# Tuning an antibody against a Vagococcus chorismate mutase domain

The target is a chorismate mutase domain-containing protein from Vagococcus: MLKDQRDKIDAIDLELVRLLERRYSCVAEIIEKKKKHQLPILDEEREIEVIQKIKNGVTVSEYEDPIVESMQMIMDISKSYQAKK

The starting antibody Fv, numbered sequentially along each chain, is: VH: DVQLQESGPSLVKPSQTLSLTCSVTGDTSRVVYWSWIRKFPGNRLEYMGYVFNSGNAIYNPSLKSRISITRDTSKNQYYLDLNSVTTEDTATYYCANQYLDYWGQGTLVTVSA VL: DIVLTQSPATLSVTPGNSVSLSCRASQSIVASLHWYQQKSHESPRLLIKAASTRASGIPSRFSGSGSGTDFTLSINSVETEDFGMYFCQQNVYLPRTFGGGTKLEIK

Computed backbone of the complex, before any changes:
Amino acid sequence: MLKDQRDKIDAIDLELVRLLERRYSCVAEIIEKKKKHQLPILDEEREIEVIQKIKNGVTVSEYEDPIVESMQMIMDISKSYQAKK
Amino acid sequence: DVQLQESGPSLVKPSQTLSLTCSVTGDTSRVVYWSWIRKFPGNRLEYMGYVFNSGNAIYNPSLKSRISITRDTSKNQYYLDLNSVTTEDTATYYCANQYLDYWGQGTLVTVSA
Amino acid sequence: DIVLTQSPATLSVTPGNSVSLSCRASQSIVASLHWYQQKSHESPRLLIKAASTRASGIPSRFSGSGSGTDFTLSINSVETEDFGMYFCQQNVYLPRTFGGGTKLEIK
Repeated sequence: MLKDQRDKIDAIDLELVRLLERRYSCVAEIIEKKKKHQLPILDEEREIEVIQKIKNGVTVSEYEDPIVESMQMIMDISKSYQAKK
Repeated sequence: DVQLQESGPSLVKPSQTLSLTCSVTGDTSRVVYWSWIRKFPGNRLEYMGYVFNSGNAIYNPSLKSRISITRDTSKNQYYLDLNSVTTEDTATYYCANQYLDYWGQGTLVTVSA
Repeated sequence: DIVLTQSPATLSVTPGNSVSLSCRASQSIVASLHWYQQKSHESPRLLIKAASTRASGIPSRFSGSGSGTDFTLSINSVETEDFGMYFCQQNVYLPRTFGGGTKLEIK
């Protein structure tokens, strides 16, 4: 019983890793373009827009709050990572 | 737009728990988490921590053993508890949204015997 | 913790003159620096977000610049309503931190 669910979660986690790698790559490209054009790197209006898109994409309503929290933390970690570079 | 208002006691004795409420009205649909900040005498500001609507909270490490931030989403209220206070906790306490562009008016809490 | 060092601690200015306030971060915060004004008995008011973007309703005499570790708030032609405390704030690293403030006062 638990092995079957853990195997499913392990597969899902691998997909998440690949998606996060792609997301970090896209953010890095955006940051380079912003530096090149002397644009502000951080954009809170864009963050608000991203969160609204996430809320609209959630189909299981009981998961909305934890998904939104997870995405906010992903964005916050991404910002601190880009600040170190 | 959101409106925030802090409420709670203005005087707390040392070793007691400081408990404050942030009441929020207006359009909260774009706010992901709610913050507590305090300003000490002498104009030093400290970001204390924040709470997500899920109930998960993130705290300033300097306060981690003493602080609890909770919420009641049905009332649009957010709570600060600070345990074992000393006179060094005397400050004006503010709640704010996640981007710190909407603040309550602040409430002065004095810790004195 | 990221330390934000504001200088000068106090700045005396005659209305009509221009001033610059400095905020220096202990390590790079990219452009995640925000400026606040706080007058006596008021809550902080957001002036500049992300180093250089004026918040809604903020007069054009306020401007911000800088990235990395060195940031500046400029006030062209200071008005009497501008006197008060000014704070910088970063929200890239936890804990989020504020500078020690600069008091802008009449000369």

All structures and binding changes here are computed predictions, not laboratory measurements.

## 1. What happens with heavy Y to H at position 99, light V to E at position 30 and light S to L at position 32?

Prediction: The mutant ranks worse, and the starting design remains the incumbent. Heavy Y99, in CDR-H3, lies against target E44 and I48 and hydrogen-bonds to E47. In CDR-L1, light V30 meets target I41 and A83, and light S32 meets target L42. The mutant has no reliable placement, so contacts cannot explain the drop.

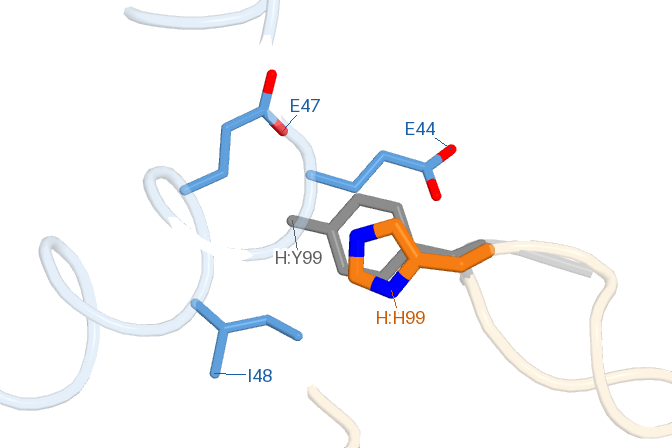
Heavy Y to H at position 99 near target E44, E47 and I48, with the old side chain gray, the new one orange and target residues blue. Dashes in these pictures mark polar contacts in a single prediction; the text counts only contacts that most of the models share.

## 2. How about heavy V to T at position 31 and light A to E at position 31?

Prediction: This pair is predicted to boost binding and becomes the incumbent. Heavy position 31, in CDR-H1, has no lasting contact either way. Light A31 only grazes target L42, whereas glutamate reaches along the P40, I41 and L42 loop and hydrogen-bonds to its backbone. That reach may explain the gain, although light S32 loses its hold on target L42.

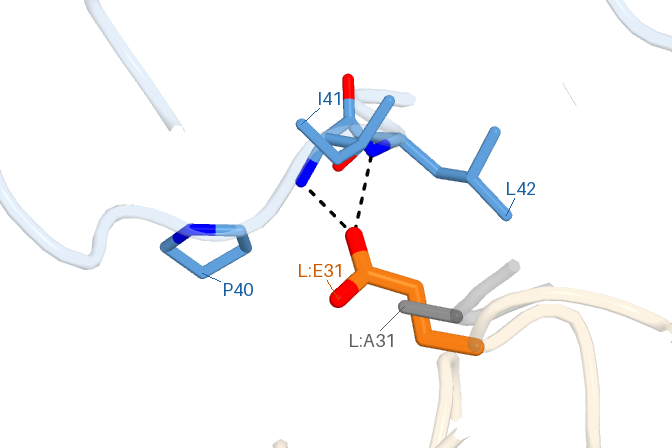
Light A to E at position 31, with target P40, I41 and L42.

## 3. What follows from heavy S to K at position 29, Q to R at position 98 and Y to D at position 99?

Prediction: Binding is predicted to weaken, so the incumbent stays. Heavy K29 keeps a backbone hydrogen bond to target K55, and heavy R98 keeps one to target Q72. Heavy D99, however, loses target E44 and hardly reaches I48, plausibly because a short acid suits this acidic helix poorly. Heavy R30 also leaves target E45 and I48 for D65 and K55.

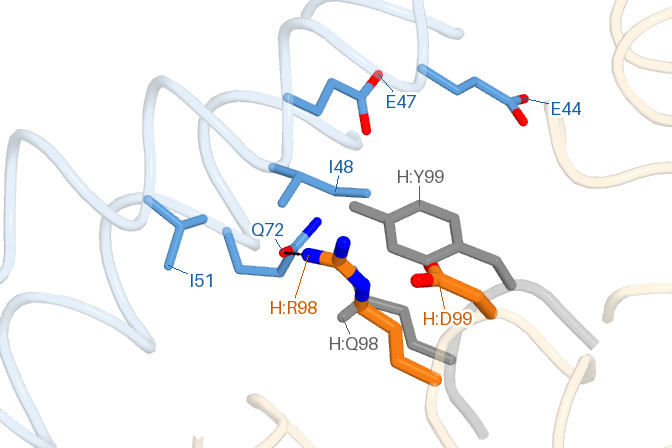
Heavy Y to D at position 99 and Q to R at position 98, with target E44, E47, I48, I51 and Q72.

## 4. What about light S to Y at position 32 and Y to F at position 93?

Prediction: The mutant ranks better and takes over as incumbent. Where light S32 only brushes target L42, tyrosine covers I41, L42 and K79. In CDR-L3, light F93 keeps target S80 and K84 and adds A83. Extra buried surface probably outweighs light E31's loosened grip on the target loop, though neither change is tested alone.

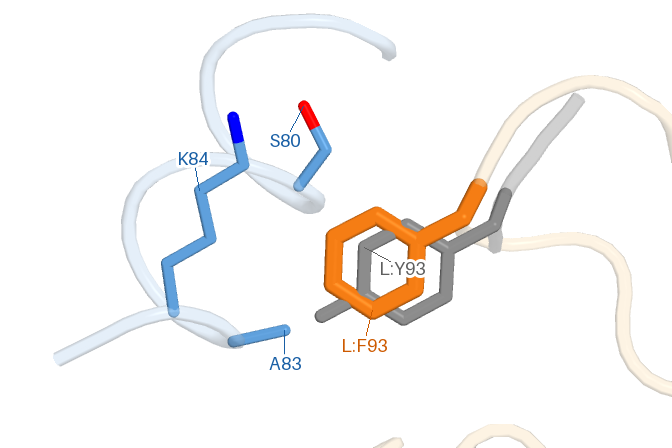
Light Y to F at position 93, with target S80, A83 and K84.

## 5. How do heavy Q to N at position 98, heavy Y to P at position 99 and light Y to N at position 32 fare?

Prediction: They rank far worse and are dropped. The changes shorten heavy Q98, which bonds to target Q72, and remove the rings lying against target E44 and I48 and against I41, L42 and K79. No dependable complex emerges, leaving the cause uncertain.

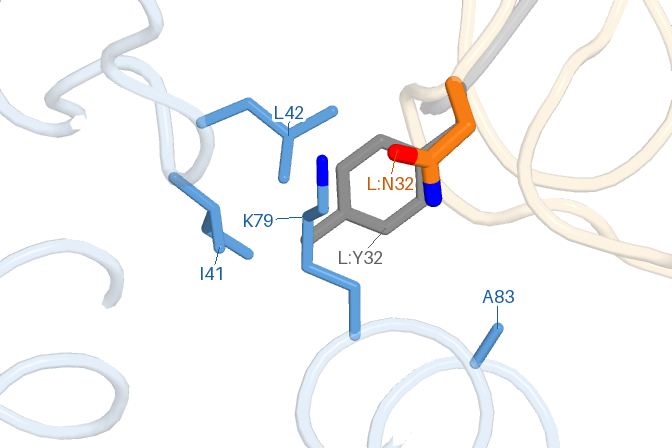
Light Y to N at position 32, with target I41, L42, K79 and A83.

## 6. What comes of heavy V to P at position 32 and light V to I at position 92?

Prediction: Much weaker binding is predicted, and the incumbent holds. Light I92 meets target K79 and S80 just as valine does. Heavy V32 nestles against target I51, V68 and Q72, but proline loses I51 and only skims the others. Neighboring heavy R30 leaves target E45 and I48, suggesting that proline distorts CDR-H1.

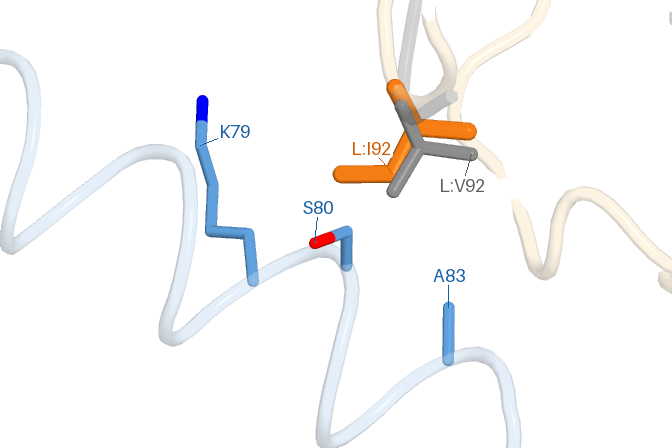
Light V to I at position 92, with target K79, S80 and A83.

## 7. What happens with heavy F to I at position 52, light Y to N at position 32 and light F to D at position 93?

Prediction: This mutant ranks far worse and is discarded. Heavy F52, in CDR-H2, normally rests on target E69, Q72 and M73, while the two light rings cover the target's I41 loop and its S80 to K84 stretch. Losing these aromatics may cost too much surface, but the mutant's position is too uncertain to tell.

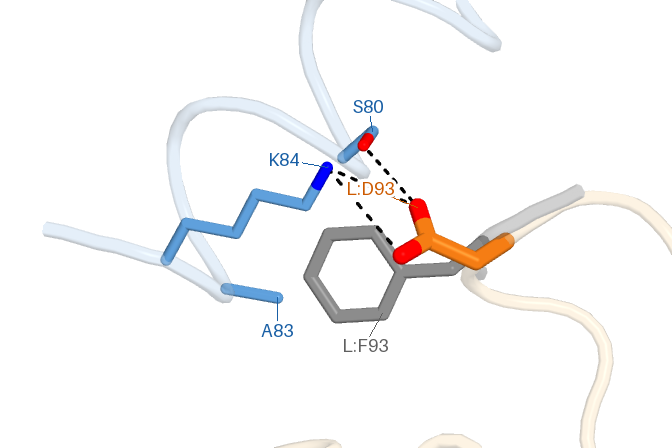
Light F to D at position 93, with target S80, A83 and K84.

## 8. How about heavy R to F at position 30 and light V to H at position 92?

Prediction: The pair is predicted to diminish binding sharply, so the incumbent stays. Phenylalanine cannot reproduce heavy R30's salt bridge to target E45, and histidine brings a polar ring to where light V92 meets target K79 and S80. Without a credible docked structure, neither can be blamed.

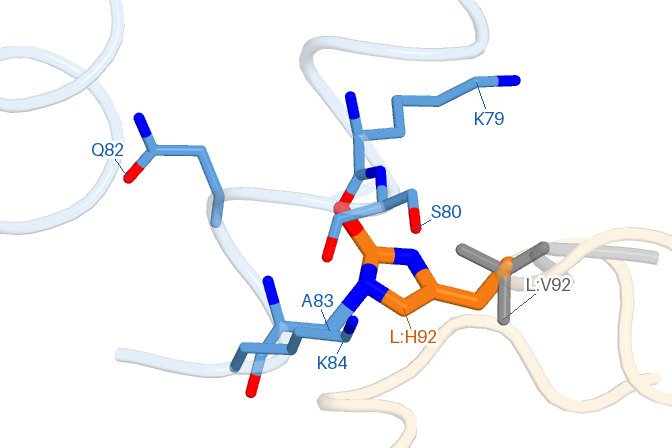
Light V to H at position 92, with target K79, S80 and A83.

## 9. What follows from heavy V to T at position 32, heavy F to H at position 52 and light E to W at position 31?

Prediction: The mutant ranks far below the incumbent and is set aside. Heavy T32 keeps target I51 and V68 and hydrogen-bonds to Q72, while light W31 spreads over target I31, K35 and I41. Heavy H52 retains only target E69, giving up Q72 and M73. That lost hydrophobic cover may be responsible, along with heavy D101 now approaching the like-charged target E44.

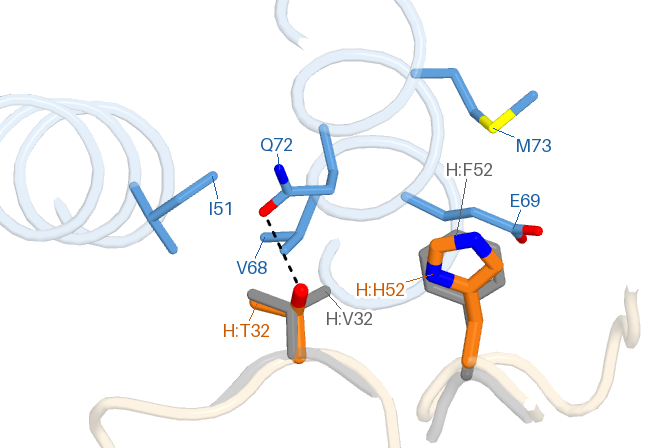
Heavy V to T at position 32 and F to H at position 52, with target I51, V68, E69, Q72 and M73.

## 10. What about heavy D to S at position 101, light V to A at position 30 and light L to K at position 94?

Prediction: This mutant is predicted to bind more tightly and becomes the incumbent. Light A30 touches target A83 as valine does, and light E31 regains target I41. Heavy position 101 (CDR-H3) and light position 94 (CDR-L3) make no stable contact before or after. Contacts explain little, though a more positive binder may suit the site's many acids.

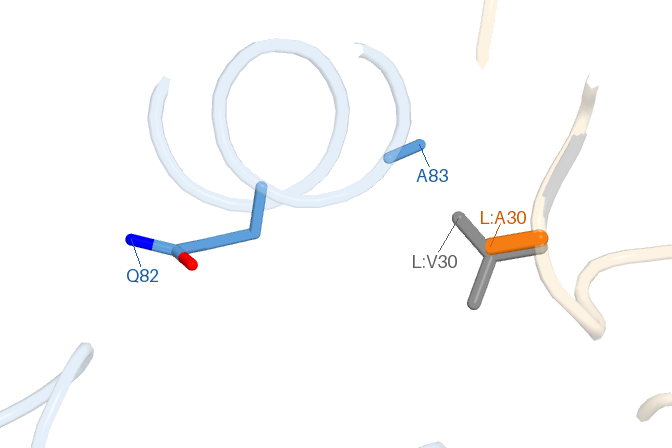
Light V to A at position 30, with target Q82 and A83.

## 11. How do heavy Y to S at position 99 and light Y to R at position 32 fare?

Prediction: They rank far worse, leaving the incumbent in place. Heavy S99 keeps target E44 but loses I48, and heavy V32 and Q98 lose target Q72. Light R32 gives up target I41, L42 and A83 for a salt bridge to E47, while sitting near the positive K79. New salt bridges from light K49 to target E45 and light K94 to target D76 apparently cannot offset the lost packing.

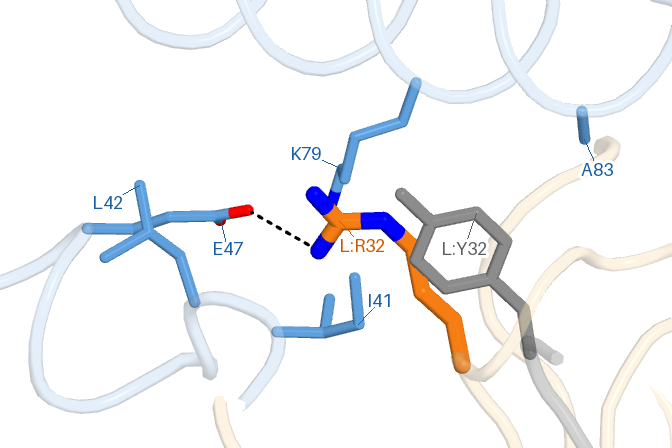
Light Y to R at position 32, with target I41, L42, E47, K79 and A83.

## 12. What comes of heavy S to T at position 29 and F to M at position 52?

Prediction: The ranking is about level, and the incumbent is kept. Heavy T29 preserves the backbone hydrogen bond to target K55. Heavy M52 loses target Q72 but holds E69 and M73, suggesting that a flexible hydrophobic side chain can stand in for the ring.

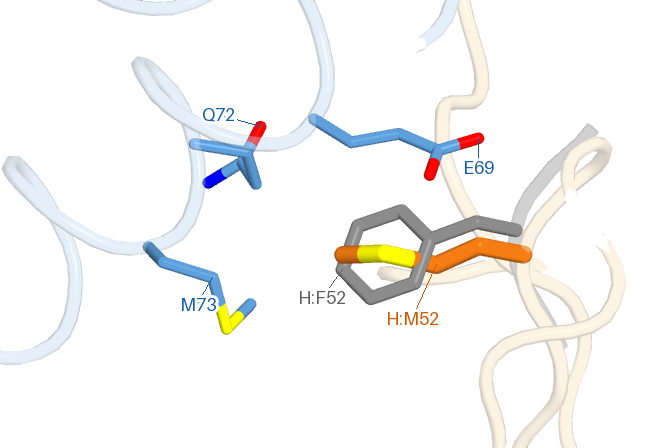
Heavy F to M at position 52, with target E69, Q72 and M73.

## 13. What happens with heavy R to K at position 30, heavy S to D at position 54 and light A to Q at position 30?

Prediction: Binding is predicted to be far weaker, and the changes are dropped. Heavy K30 keeps the charge that pairs with target E45, and light Q30 adds bulk beside target A83. Heavy D54, in CDR-H2, puts an acid where serine hydrogen-bonds to target E69. Repulsion is plausible, but there is no trustworthy placement to check.

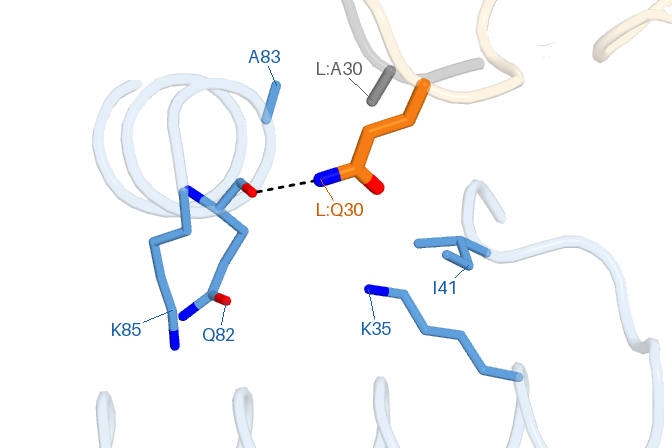
Light A to Q at position 30, with target I41, Q82 and A83.

## 14. How about heavy S to Y at position 29, heavy F to K at position 52 and light A to L at position 30?

Prediction: The incumbent stays, as this mutant ranks far worse. Small residues beside target K55 and A83 become bulky, and a charge replaces the ring on target M73. The antibody finds no convincing position, so the cause stays open.

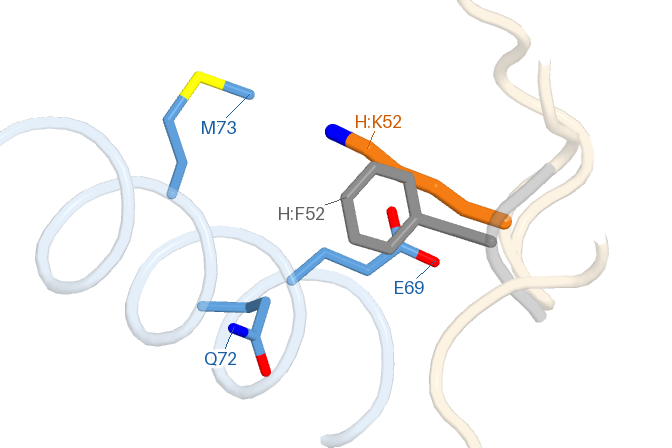
Heavy F to K at position 52, with target E69, Q72 and M73.

## 15. What follows from heavy R to Y at position 30, F to K at position 52 and Y to F at position 99?

Prediction: The trio is predicted to diminish binding greatly and is not kept. Heavy F99 still covers target E44 and I48 and adds E47. Heavy Y30 meets target I48 and Q52 but forfeits the E45 salt bridge. Heavy K52 retains only target E69, which heavy N56 releases. As with histidine, losing target M73 is a likely cost.

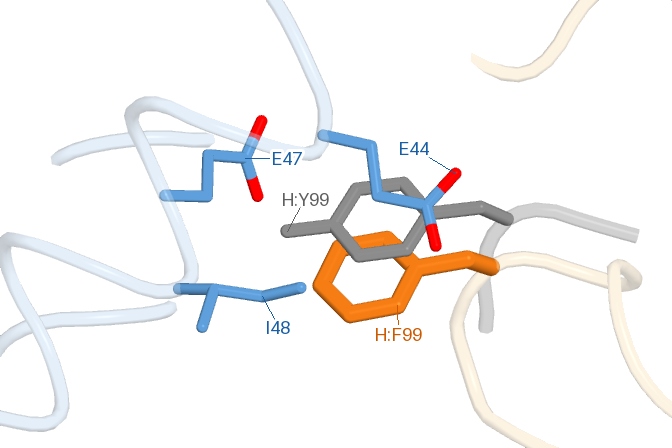
Heavy Y to F at position 99, with target E44, E47 and I48.

## 16. What about heavy Y to W at position 99, light Y to R at position 32 and light V to P at position 92?

Prediction: The mutant ranks better and becomes the incumbent. Heavy W99 keeps target E44 and I48, and both lies against and hydrogen-bonds to E47. Light R32 trades target I41, L42 and A83 for a salt bridge to D43, keeping K79. Light P92 moves from target K79 and S80 to A83.

Heavy S101 now bonds to target E44, and light K49 switches from target E44 to E45, which heavy R30 releases. Since light R32 also appears in mutant 11, its value probably depends on its partners, perhaps a large ring at heavy position 99.

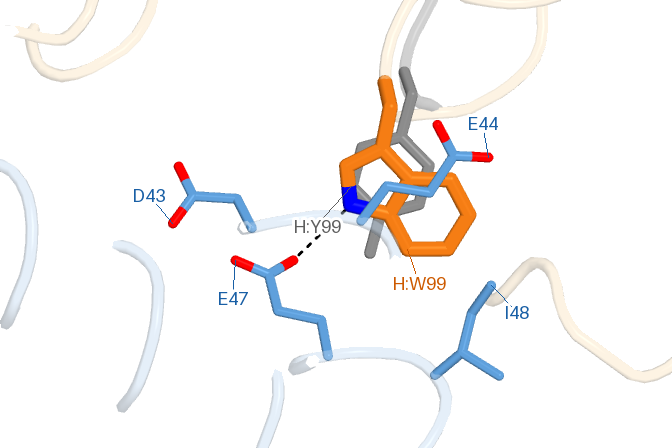
Heavy Y to W at position 99, with target D43, E44, E47 and I48.

## What this target wants

The best design combines mutants 2, 4, 10 and 16. It ranks far better than the start, with a moderately confident predicted interface.

Its sequence is: VH: DVQLQESGPSLVKPSQTLSLTCSVTGDTSRTVYWSWIRKFPGNRLEYMGYVFNSGNAIYNPSLKSRISITRDTSKNQYYLDLNSVTTEDTATYYCANQWLSYWGQGTLVTVSA VL: DIVLTQSPATLSVTPGNSVSLSCRASQSIAERLHWYQQKSHESPRLLIKAASTRASGIPSRFSGSGSGTDFTLSINSVETEDFGMYFCQQNPFKPRTFGGGTKLEIK

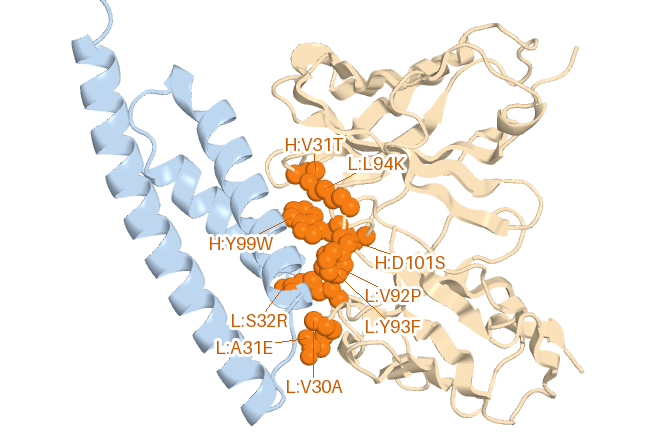
The whole final complex, with the target pale blue, the binder pale orange and side chains that differ from the start as orange spheres.

The predictions favor hydrophobic cover on the target's helices: a large aromatic at heavy position 99 against E44, E47 and I48, valine at heavy 32 against I51 and V68, phenylalanine or methionine at heavy 52 against M73, and phenylalanine at light 93 against S80, A83 and K84.

Around these, they favor hydrogen-bonding side chains, with heavy S54 and N56 facing target E69 and heavy Q98 facing target Q72. Light R32 and K49 complement target D43 and E45, while light E31 reaches target I41. Heavy R30 is worth keeping beside target I48, since every mutant replacing it ranks far worse.

They disfavor small or acidic residues at heavy 99, polar or charged ones at heavy 52, proline at heavy 32 and an acid facing target E69. Every mutant combines changes, so these preferences remain inferences.